# Antibody recognition of a THAP-type domain-containing protein

The target is a THAP-type domain-containing protein from *Acanthoscelides obtectus*.

Target sequence: MVESCSAVNCCNSRRKDVIMKFHRIPRYPNMRKLWLHAIRRENFTPSTTTVICEKHFTPEDYEVSVHGNKVLKKVAVPSVFDFPAQVYFHL

Starting antibody Fv, with heavy (HC) and light (LC) chains each numbered sequentially: VH: QVQLVQSGAEVKKPGASVKLSCKASGYTFLRKDMHWVRQAPGQSLEWLGWISPSSGETQYSQKFQDRVTITRDTSARTSYMELSSLRSGDTAVYFCARGLGPLIQSVLEYWGKGTLVTVSS VL: DIQMTQSPDSLAVSLGERATINCKSSQSLYNSKFEMEQLAWYQQKPGQPPKVLIYWASDRLSGVPDRFSASGSGTDFTLTISSLQAADVAVYYCHQSLQAPQTFGQGTKVEIK

Predicted complex (target, then binder):
Amino acid sequence: MVESCSAVNCCNSRRKDVIMKFHRIPRYPNMRKLWLHAIRRENFTPSTTTVICEKHFTPEDYEVSVHGNKVLKKVAVPSVFDFPAQVYFHL
Amino acid sequence: QVQLVQSGAEVKKPGASVKLSCKASGYTFLRKDMHWVRQAPGQSLEWLGWISPSSGETQYSQKFQDRVTITRDTSARTSYMELSSLRSGDTAVYFCARGLGPLIQSVLEYWGKGTLVTVSS
Amino acid sequence: DIQMTQSPDSLAVSLGERATINCKSSQSLYNSKFEMEQLAWYQQKPGQPPKVLIYWASDRLSGVPDRFSASGSGTDFTLTISSLQAADVAVYYCHQSLQAPQTFGQGTKVEIK
Repeated sequence: MVESCSAVNCCNSRRKDVIMKFHRIPRYPNMRKLWLHAIRRENFTPSTTTVICEKHFTPEDYEVSVHGNKVLKKVAVPSVFDFPAQVYFHL
Repeated sequence: QVQLVQSGAEVKKPGASVKLSCKASGYTFLRKDMHWVRQAPGQSLEWLGWISPSSGETQYSQKFQDRVTITRDTSARTSYMELSSLRSGDTAVYFCARGLGPLIQSVLEYWGKGTLVTVSS
Repeated sequence: DIQMTQSPDSLAVSLGERATINCKSSQSLYNSKFEMEQLAWYQQKPGQPPKVLIYWASDRLSGVPDRFSASGSGTDFTLTISSLQAADVAVYYCHQSLQAPQTFGQGTKVEIK
């Protein structure tokens, strides 16, 4: 099964020849709620294949692991979308 | 490396105004709110307000709403805080502090070193 | 305004022992939309700006030692240092961001006994 980005109007998919990171929705409840809010999809229920691609994040959302890999920070929330700027909650 | 570089110390007389600056580097300036927080000598922290760099929207502490103005220059990646009608009780270190990230804008992850403003006659 | 009251104002603890700081807010800090408490803990050493340790009442930032933990809900919150080290000598502040003006507790000074 090809994992496809679940962001509205995003057609990026995880493929062998695509060098792009895809991230699953966090399991941690507080962070999960923030991601679901940021994505702005009504009645959205993520599955085990639900991913959001790297284009919805900024460079500062990433850090380098002890193994030298680019990984998403624990506190990262997707924020780069084609819809109008979000009303941010100052959490 | 995230840095918040604040302007130098100020000495002012009662009734004057002060405008402080906070230059940001090492992150996407438009994505993170900038807060201004002060600390009088030996006292706790006092929140003044925040600005959204992308929209210019602000929220101020009601205590300061008629005297404080927070602005930004997006091309210079700099926020400014101006406090008018200064009084001796405004003597404090003034910090700028950046939010953690989108939707988590009031967890103040990075702080400037602060600017001492002394108000004396 | 939401008042934040810390206890004790100061506390002396032997190296390696547990330090416990309490924070009480005049109103609930629960955000019902996101189902979390908008309460954070900051550490401040002399001549330095504050450093955030804990957000959302219990979540530790990366790089913060695991001897720091926090809990609480509603109006009652606790910061615990499980085994005090010399580097932990500082003033600790709780902070609410649920409503403007955002407010801090008066601080708790932690010293080595």

All structures and binding effects here are computed and await experimental confirmation.

## Trial 1

Introduce HC D33N, I104T and V107I, and what you get is a decline in predicted binding. Originally, HC D33 hydrogen-bonds to target H90, HC I104 rests on target L34, and HC V107 grazes target L91. The variant cannot be placed reliably, though losing both a charge and some hydrophobic surface may be costly.

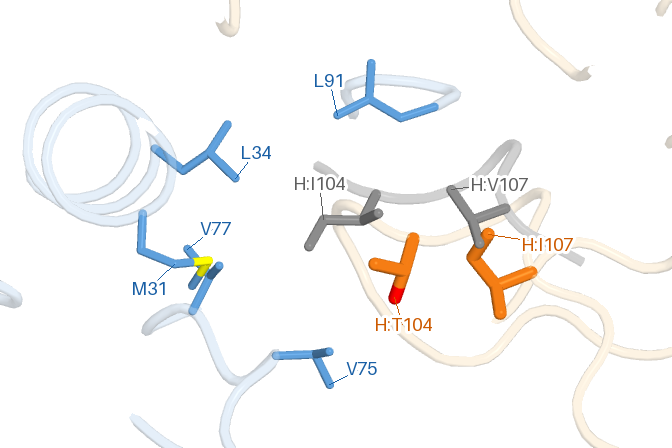
HC I104T and V107I near target L34, V75 and L91, with old side chains gray, new ones orange and target residues blue. In every panel, a dashed line is a polar contact in that particular model; the discussion ignores those that don't recur across predictions.

## Trial 2

Owing to HC R31S with LC D59P and R60S, the modelled complex weakens. HC R31 lies against target T58 and hydrogen-bonds to the target S79 backbone, while both LC residues are peripheral. Serine may be too short to do the same, but the new arrangement is uncertain.

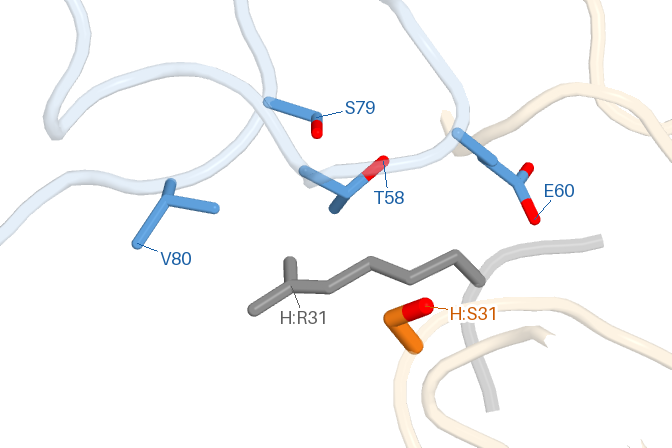
HC R31S with target T58, E60, S79 and V80.

## Trial 3

With HC R31G, HC S106N and LC D59I, the binder may well bind less avidly, according to the prediction. Glycine removes the side chain that reaches target T58 and S79, whereas the other two positions only brush the target. No dependable pose emerges, but suspicion again falls on HC 31.

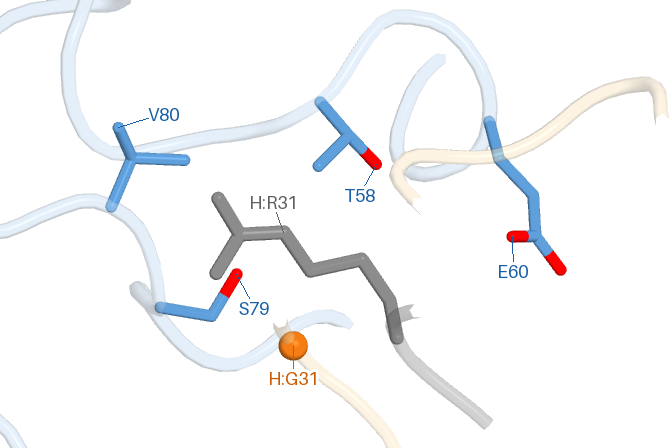
HC R31G with target T58, E60, S79 and V80.

## Trial 4

So, the variant with HC L100I, LC Y55W and LC S62L versus the best design so far: it is predicted to bind far more weakly. HC L100 and LC Y55 both press on target V75. Earlier branching and a larger ring could spoil that fit, although the new contacts are unresolved.

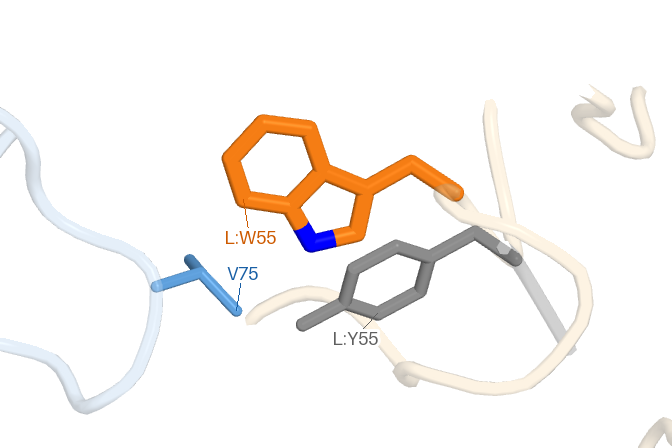
LC Y55W beside target V75.

## Trial 5

For HC D33A with LC K33E, the computed outcome is strongly negative for binding. Alanine cannot keep the side-chain hydrogen bond to target H90, and glutamate reverses the charge of a residue lying against target F89. Without a credible pose, their effects cannot be separated.

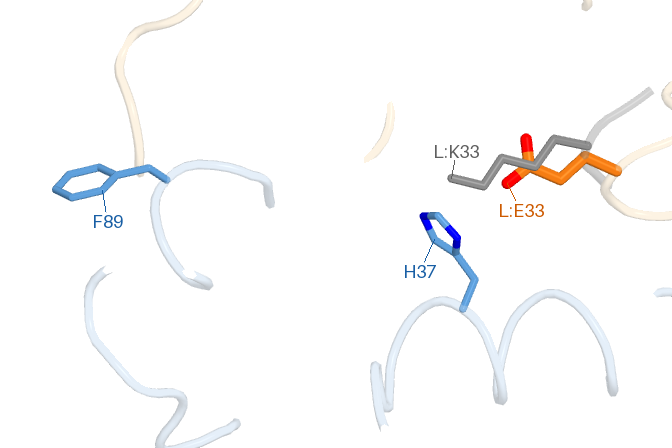
LC K33E near target H37 and F89.

## Trial 6

Introduce HC S106G, HC V107G and LC S97K, and what you get is a steep decline in predicted binding. All three original residues merely skim the target's end, around H90 and L91, so their contacts explain little. Adjacent glycines may loosen HC's third binding loop, and the variant finds no settled position.

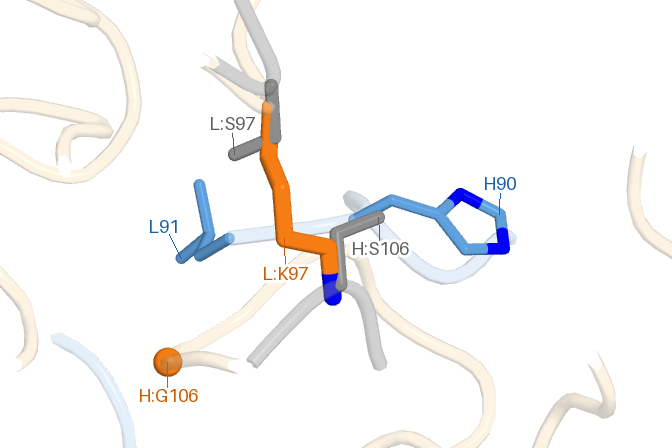
HC S106G and LC S97K overlaid on the earlier pose, near target H90 and L91.

## Trial 7

Owing to HC L100M with LC F34M and D59N, the modelled complex weakens greatly. LC F34 nestles among target L34, H37, F89 and L91, and HC L100 covers target V75. Flexible methionines may fill these sites less well than a flat ring and a branched chain, though no firm pose confirms this.

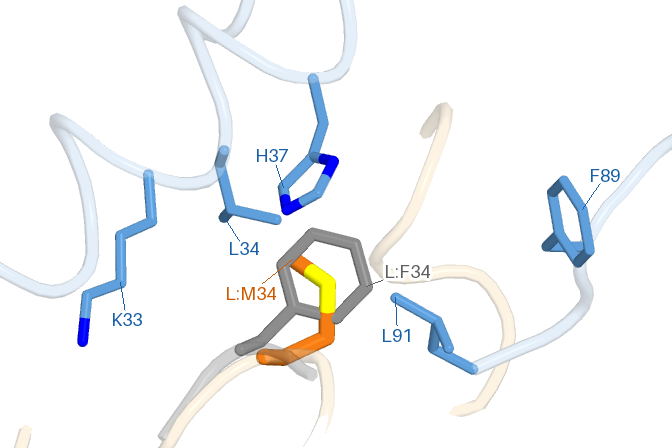
LC F34M among target K33, L34, H37, F89 and L91.

## Trial 8

With HC W50F, HC L103W and LC R60I, the binder is expected to bind less avidly. HC W50 leans on target H90. HC L103 fits against target L34, A38 and Y88 and shares a backbone hydrogen bond with target L91. Tryptophan may be too bulky there, but its placement is unclear.

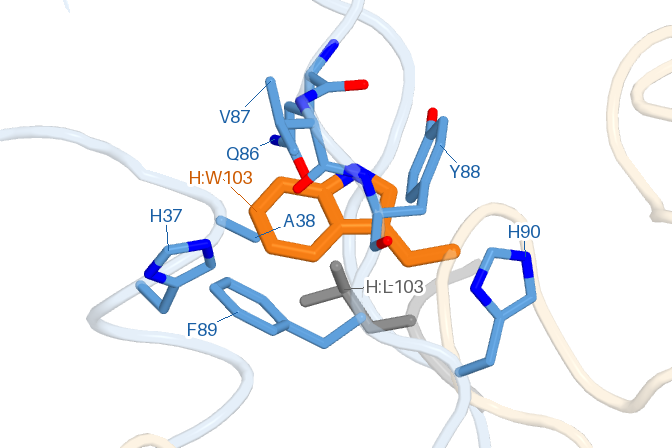
HC L103W overlaid on the earlier pose, near target H37, A38, Y88 and F89.

## Trial 9

So, the variant with HC Y27L, L103P and S106N versus the best design so far: they are predicted to bind about the same, and the starting design stays. The pose shifts, leaving no edited residue in lasting contact and breaking hydrogen bonds to target E60, S79 and H90. New packing of HC V2, T28 and R31 on target E60, T58 and V80, respectively, may compensate.

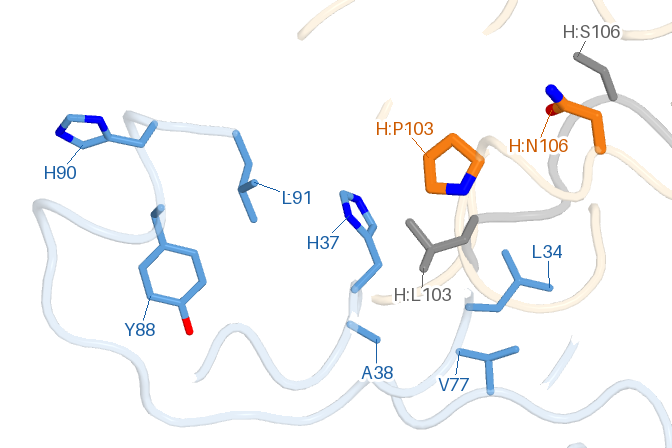
HC L103P and S106N near target L34, Y88, H90 and L91.

## Trial 10

For HC R31N, HC K32Y and LC K33L, the computed outcome is negative for binding. These edits remove three positive charges, from residues beside target T58, E60 and F89, respectively. The variant's geometry is doubtful, but this is another setback involving a shorter, neutral residue at HC 31.

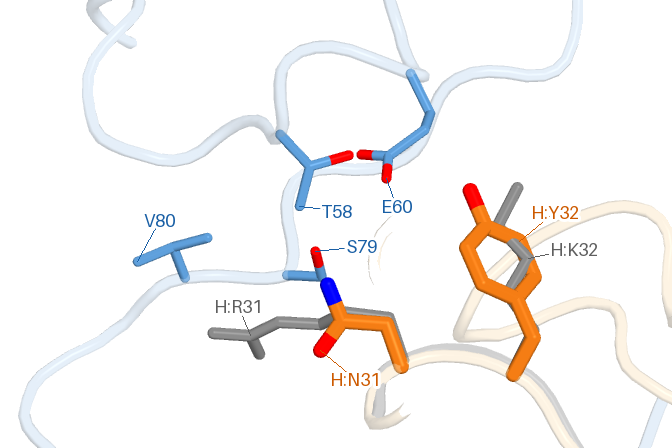
HC R31N and K32Y near target T58, E60, S79 and V80.

## Trial 11

Introduce HC R31K and L103M, and what you get is an improvement in predicted binding. Both edits carry forward. Lysine keeps the hydrogen bond to the target S79 backbone and now packs on that residue in place of T58.

Methionine preserves the backbone bond to target L91 and the contact with L34, while reaching H37, V77 and F89. Its unbranched chain may adapt well to this largely nonpolar surface. HC Y27 also settles against target E60. Neither edit can be credited alone.

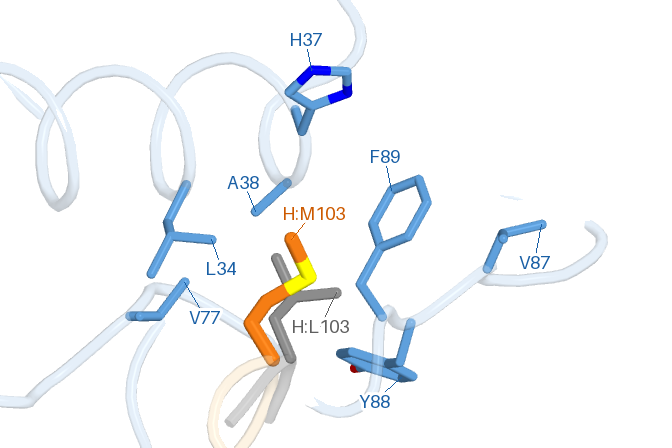
HC L103M among target L34, H37, V77 and F89.

## Trial 12

Owing to HC Q105T and V107F, the modelled complex weakens sharply. HC Q105 rests on target H90, and HC V107 just reaches target L91. Threonine may fall short while phenylalanine crowds the target's end, but no trustworthy structure tests either idea.

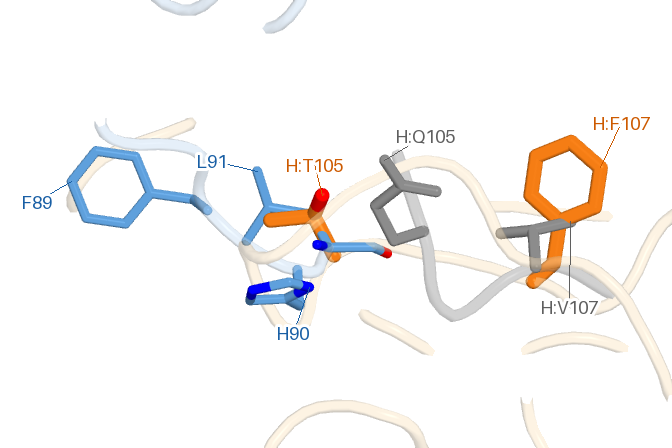
HC Q105T and V107F overlaid on the earlier pose, near target F89, H90 and L91.

## Trial 13

With HC Q105L, LC N31W and LC Y55D, the binder is expected to bind far less avidly. The edits remove an amide beside target H90, add bulk near target L91, and put a charge near hydrophobic target V75. Any of these could hurt, and the pose remains undetermined.

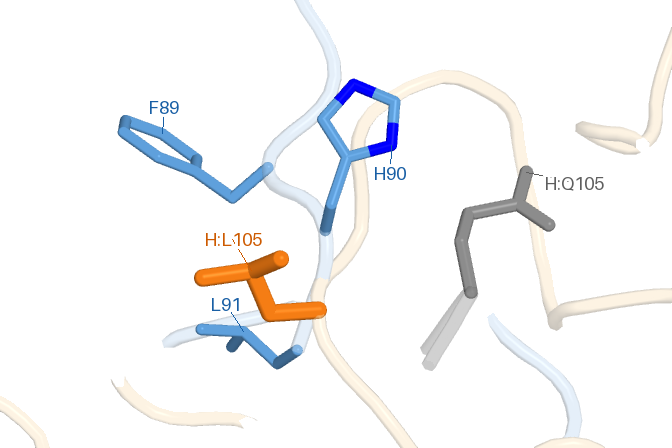
HC Q105L overlaid on the earlier pose, near target F89, H90 and L91.

## Trial 14

So, the variant with HC K32Y, HC G101L and LC M36I versus the best design so far: it is predicted to bind more tightly, and all three edits are kept. Leucine covers target V75, where glycine makes no lasting contact, plausibly burying more hydrophobic surface. Tyrosine maintains the packing on target E60, and LC 36 trades target L91 for N30.

HC K31 exchanges its bond to target S79 for a hydrogen bond to T58 and a salt bridge with E60. HC L30 gains target Y88, while HC P102 and LC K33 lose some packing. HC K32Y also appears in trial 10, so its accompanying residues seem to matter.

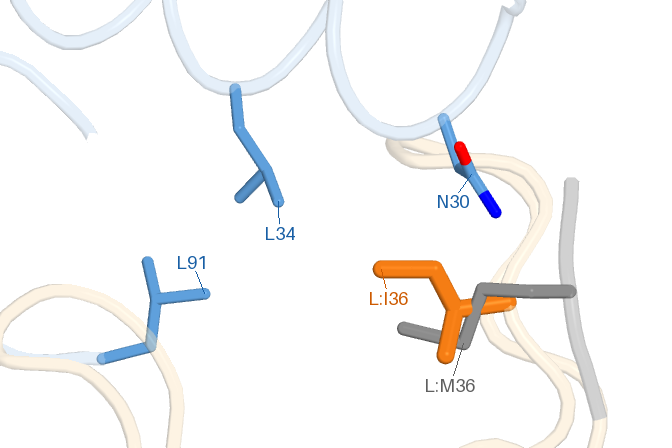
LC M36I near target N30, L34 and L91.

## Trial 15

For HC D33F, HC I104P and LC E35D, the computed outcome is positive for binding, and the edits carry forward. Phenylalanine takes over the packing on target H90, where an aromatic ring may suit the histidine. Proline makes less contact with target L91 but could stiffen the loop.

LC D35 still touches target K33, without the former salt bridge. HC M103 gains target L91 but loses A38 and V77, and HC L30 leaves target Y88. These contacts alone do not account for the gain.

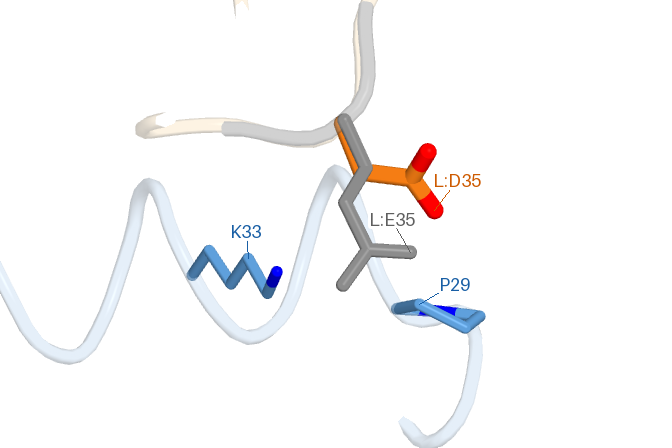
LC E35D near target P29 and K33.

## Trial 16

Introduce HC L30I, HC Y32N and LC F34R, and what you get is a large decline in predicted binding. HC L30 bonds through its backbone to target H90, and HC Y32 lies on target E60. LC F34 meets target K33, L34 and H37, where arginine could be repelled by the lysine. The variant has no convincing pose.

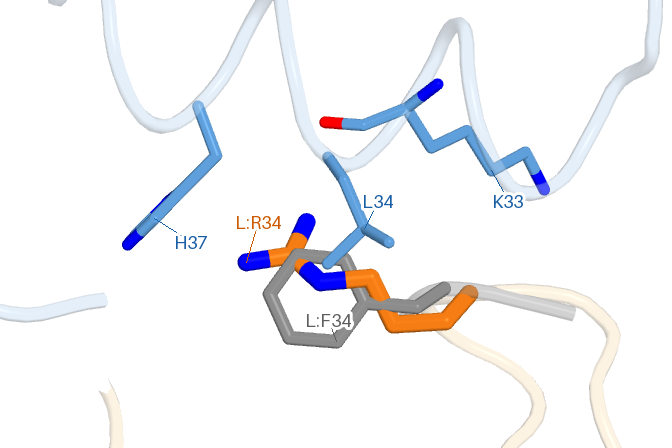
LC F34R overlaid on the earlier pose, near target K33, L34 and H37.

## Trial 17

Owing to HC Y32D, S54E and L100Y, the modelled complex weakens markedly. Aspartate puts negative charge at a position facing acidic target E60, and tyrosine enlarges the residue on target V75. HC S54 only brushes target Y88 and H90. Repulsion and crowding are plausible, although the structure is unresolved.

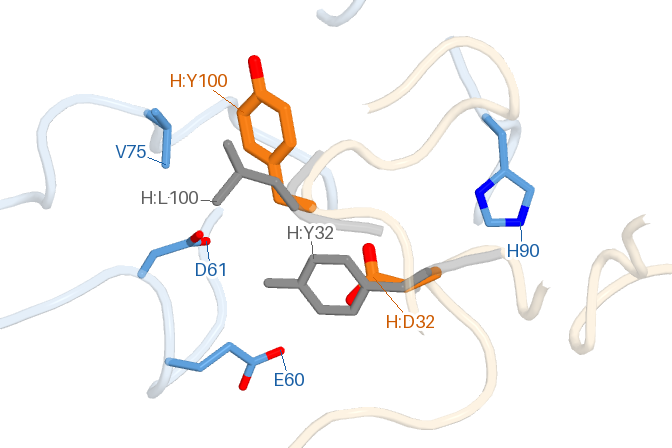
HC Y32D and L100Y overlaid on the earlier pose, near target E60, D61, V75 and H90.

## Trial 18

With HC Y32R, F33L and L100F, the binder is expected to bind far less avidly. Arginine forms a salt bridge with target D61 and phenylalanine stays on target V75, but the pose shifts and HC L33 no longer holds target H90.

HC K31 returns to target S79, giving up its bonds to T58 and E60, and HC T28 loses a hydrogen bond to target E60. The new salt bridge, and new packing of HC L101 on target L34, apparently cannot offset these losses.

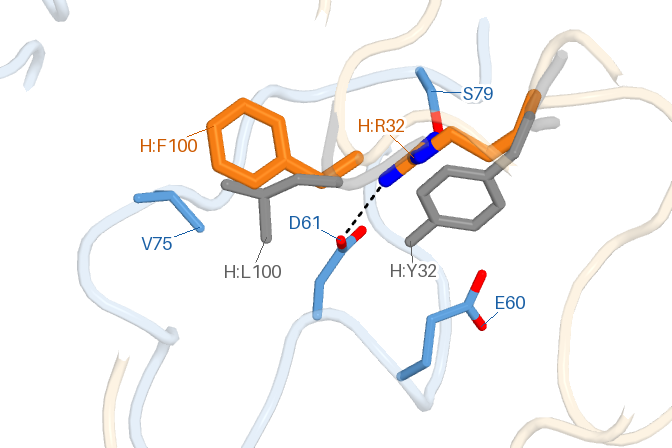
HC Y32R and L100F near target E60, D61, V75 and S79.

## The overall best design

The best design comes from trial 15 and carries HC R31K, K32Y, D33F, G101L, L103M and I104P, plus LC E35D and M36I. It is predicted to bind far better than the starting design, with moderate confidence in its interface.

Final sequence: VH: QVQLVQSGAEVKKPGASVKLSCKASGYTFLKYFMHWVRQAPGQSLEWLGWISPSSGETQYSQKFQDRVTITRDTSARTSYMELSSLRSGDTAVYFCARGLLPMPQSVLEYWGKGTLVTVSS VL: DIQMTQSPDSLAVSLGERATINCKSSQSLYNSKFDIEQLAWYQQKPGQPPKVLIYWASDRLSGVPDRFSASGSGTDFTLTISSLQAADVAVYYCHQSLQAPQTFGQGTKVEIK

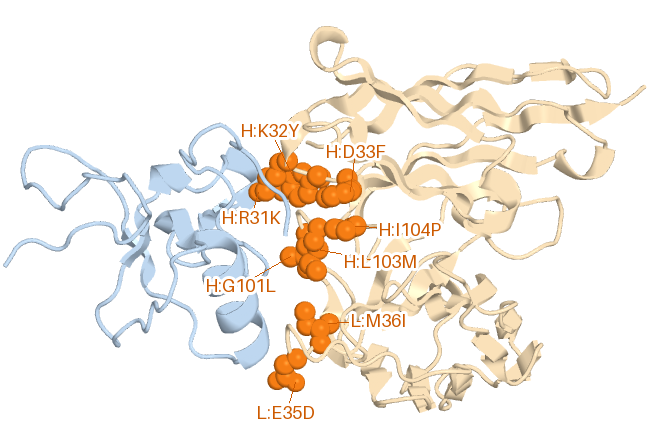
The final complex, with the target pale blue, the binder pale orange and changed side chains as orange spheres.

## What this target wants

Because the edits come in groups, single-position preferences are inferences. At target T58, E60 and D61, the predictions favor a long, positive side chain at HC 31, supported by hydrogen bonds from HC T28 and packing from HC Y27 and Y32. At target H90 and L91, they favor aromatic HC F33 and backbone hydrogen bonds from HC L30, K31 and P102.

Elsewhere they favor hydrophobic cover. HC L100, HC L101 and LC Y55 surround target V75, while flexible HC M103, LC I36 and the rings of LC F34 and W56 gather around target L34.

The predictions discourage short, neutral residues at HC 31, negative charge facing target E60, and replacing LC F34 or Y55. Every variant that replaces HC L100 fares far worse, and an added salt bridge is no guarantee of improvement when existing contacts are displaced.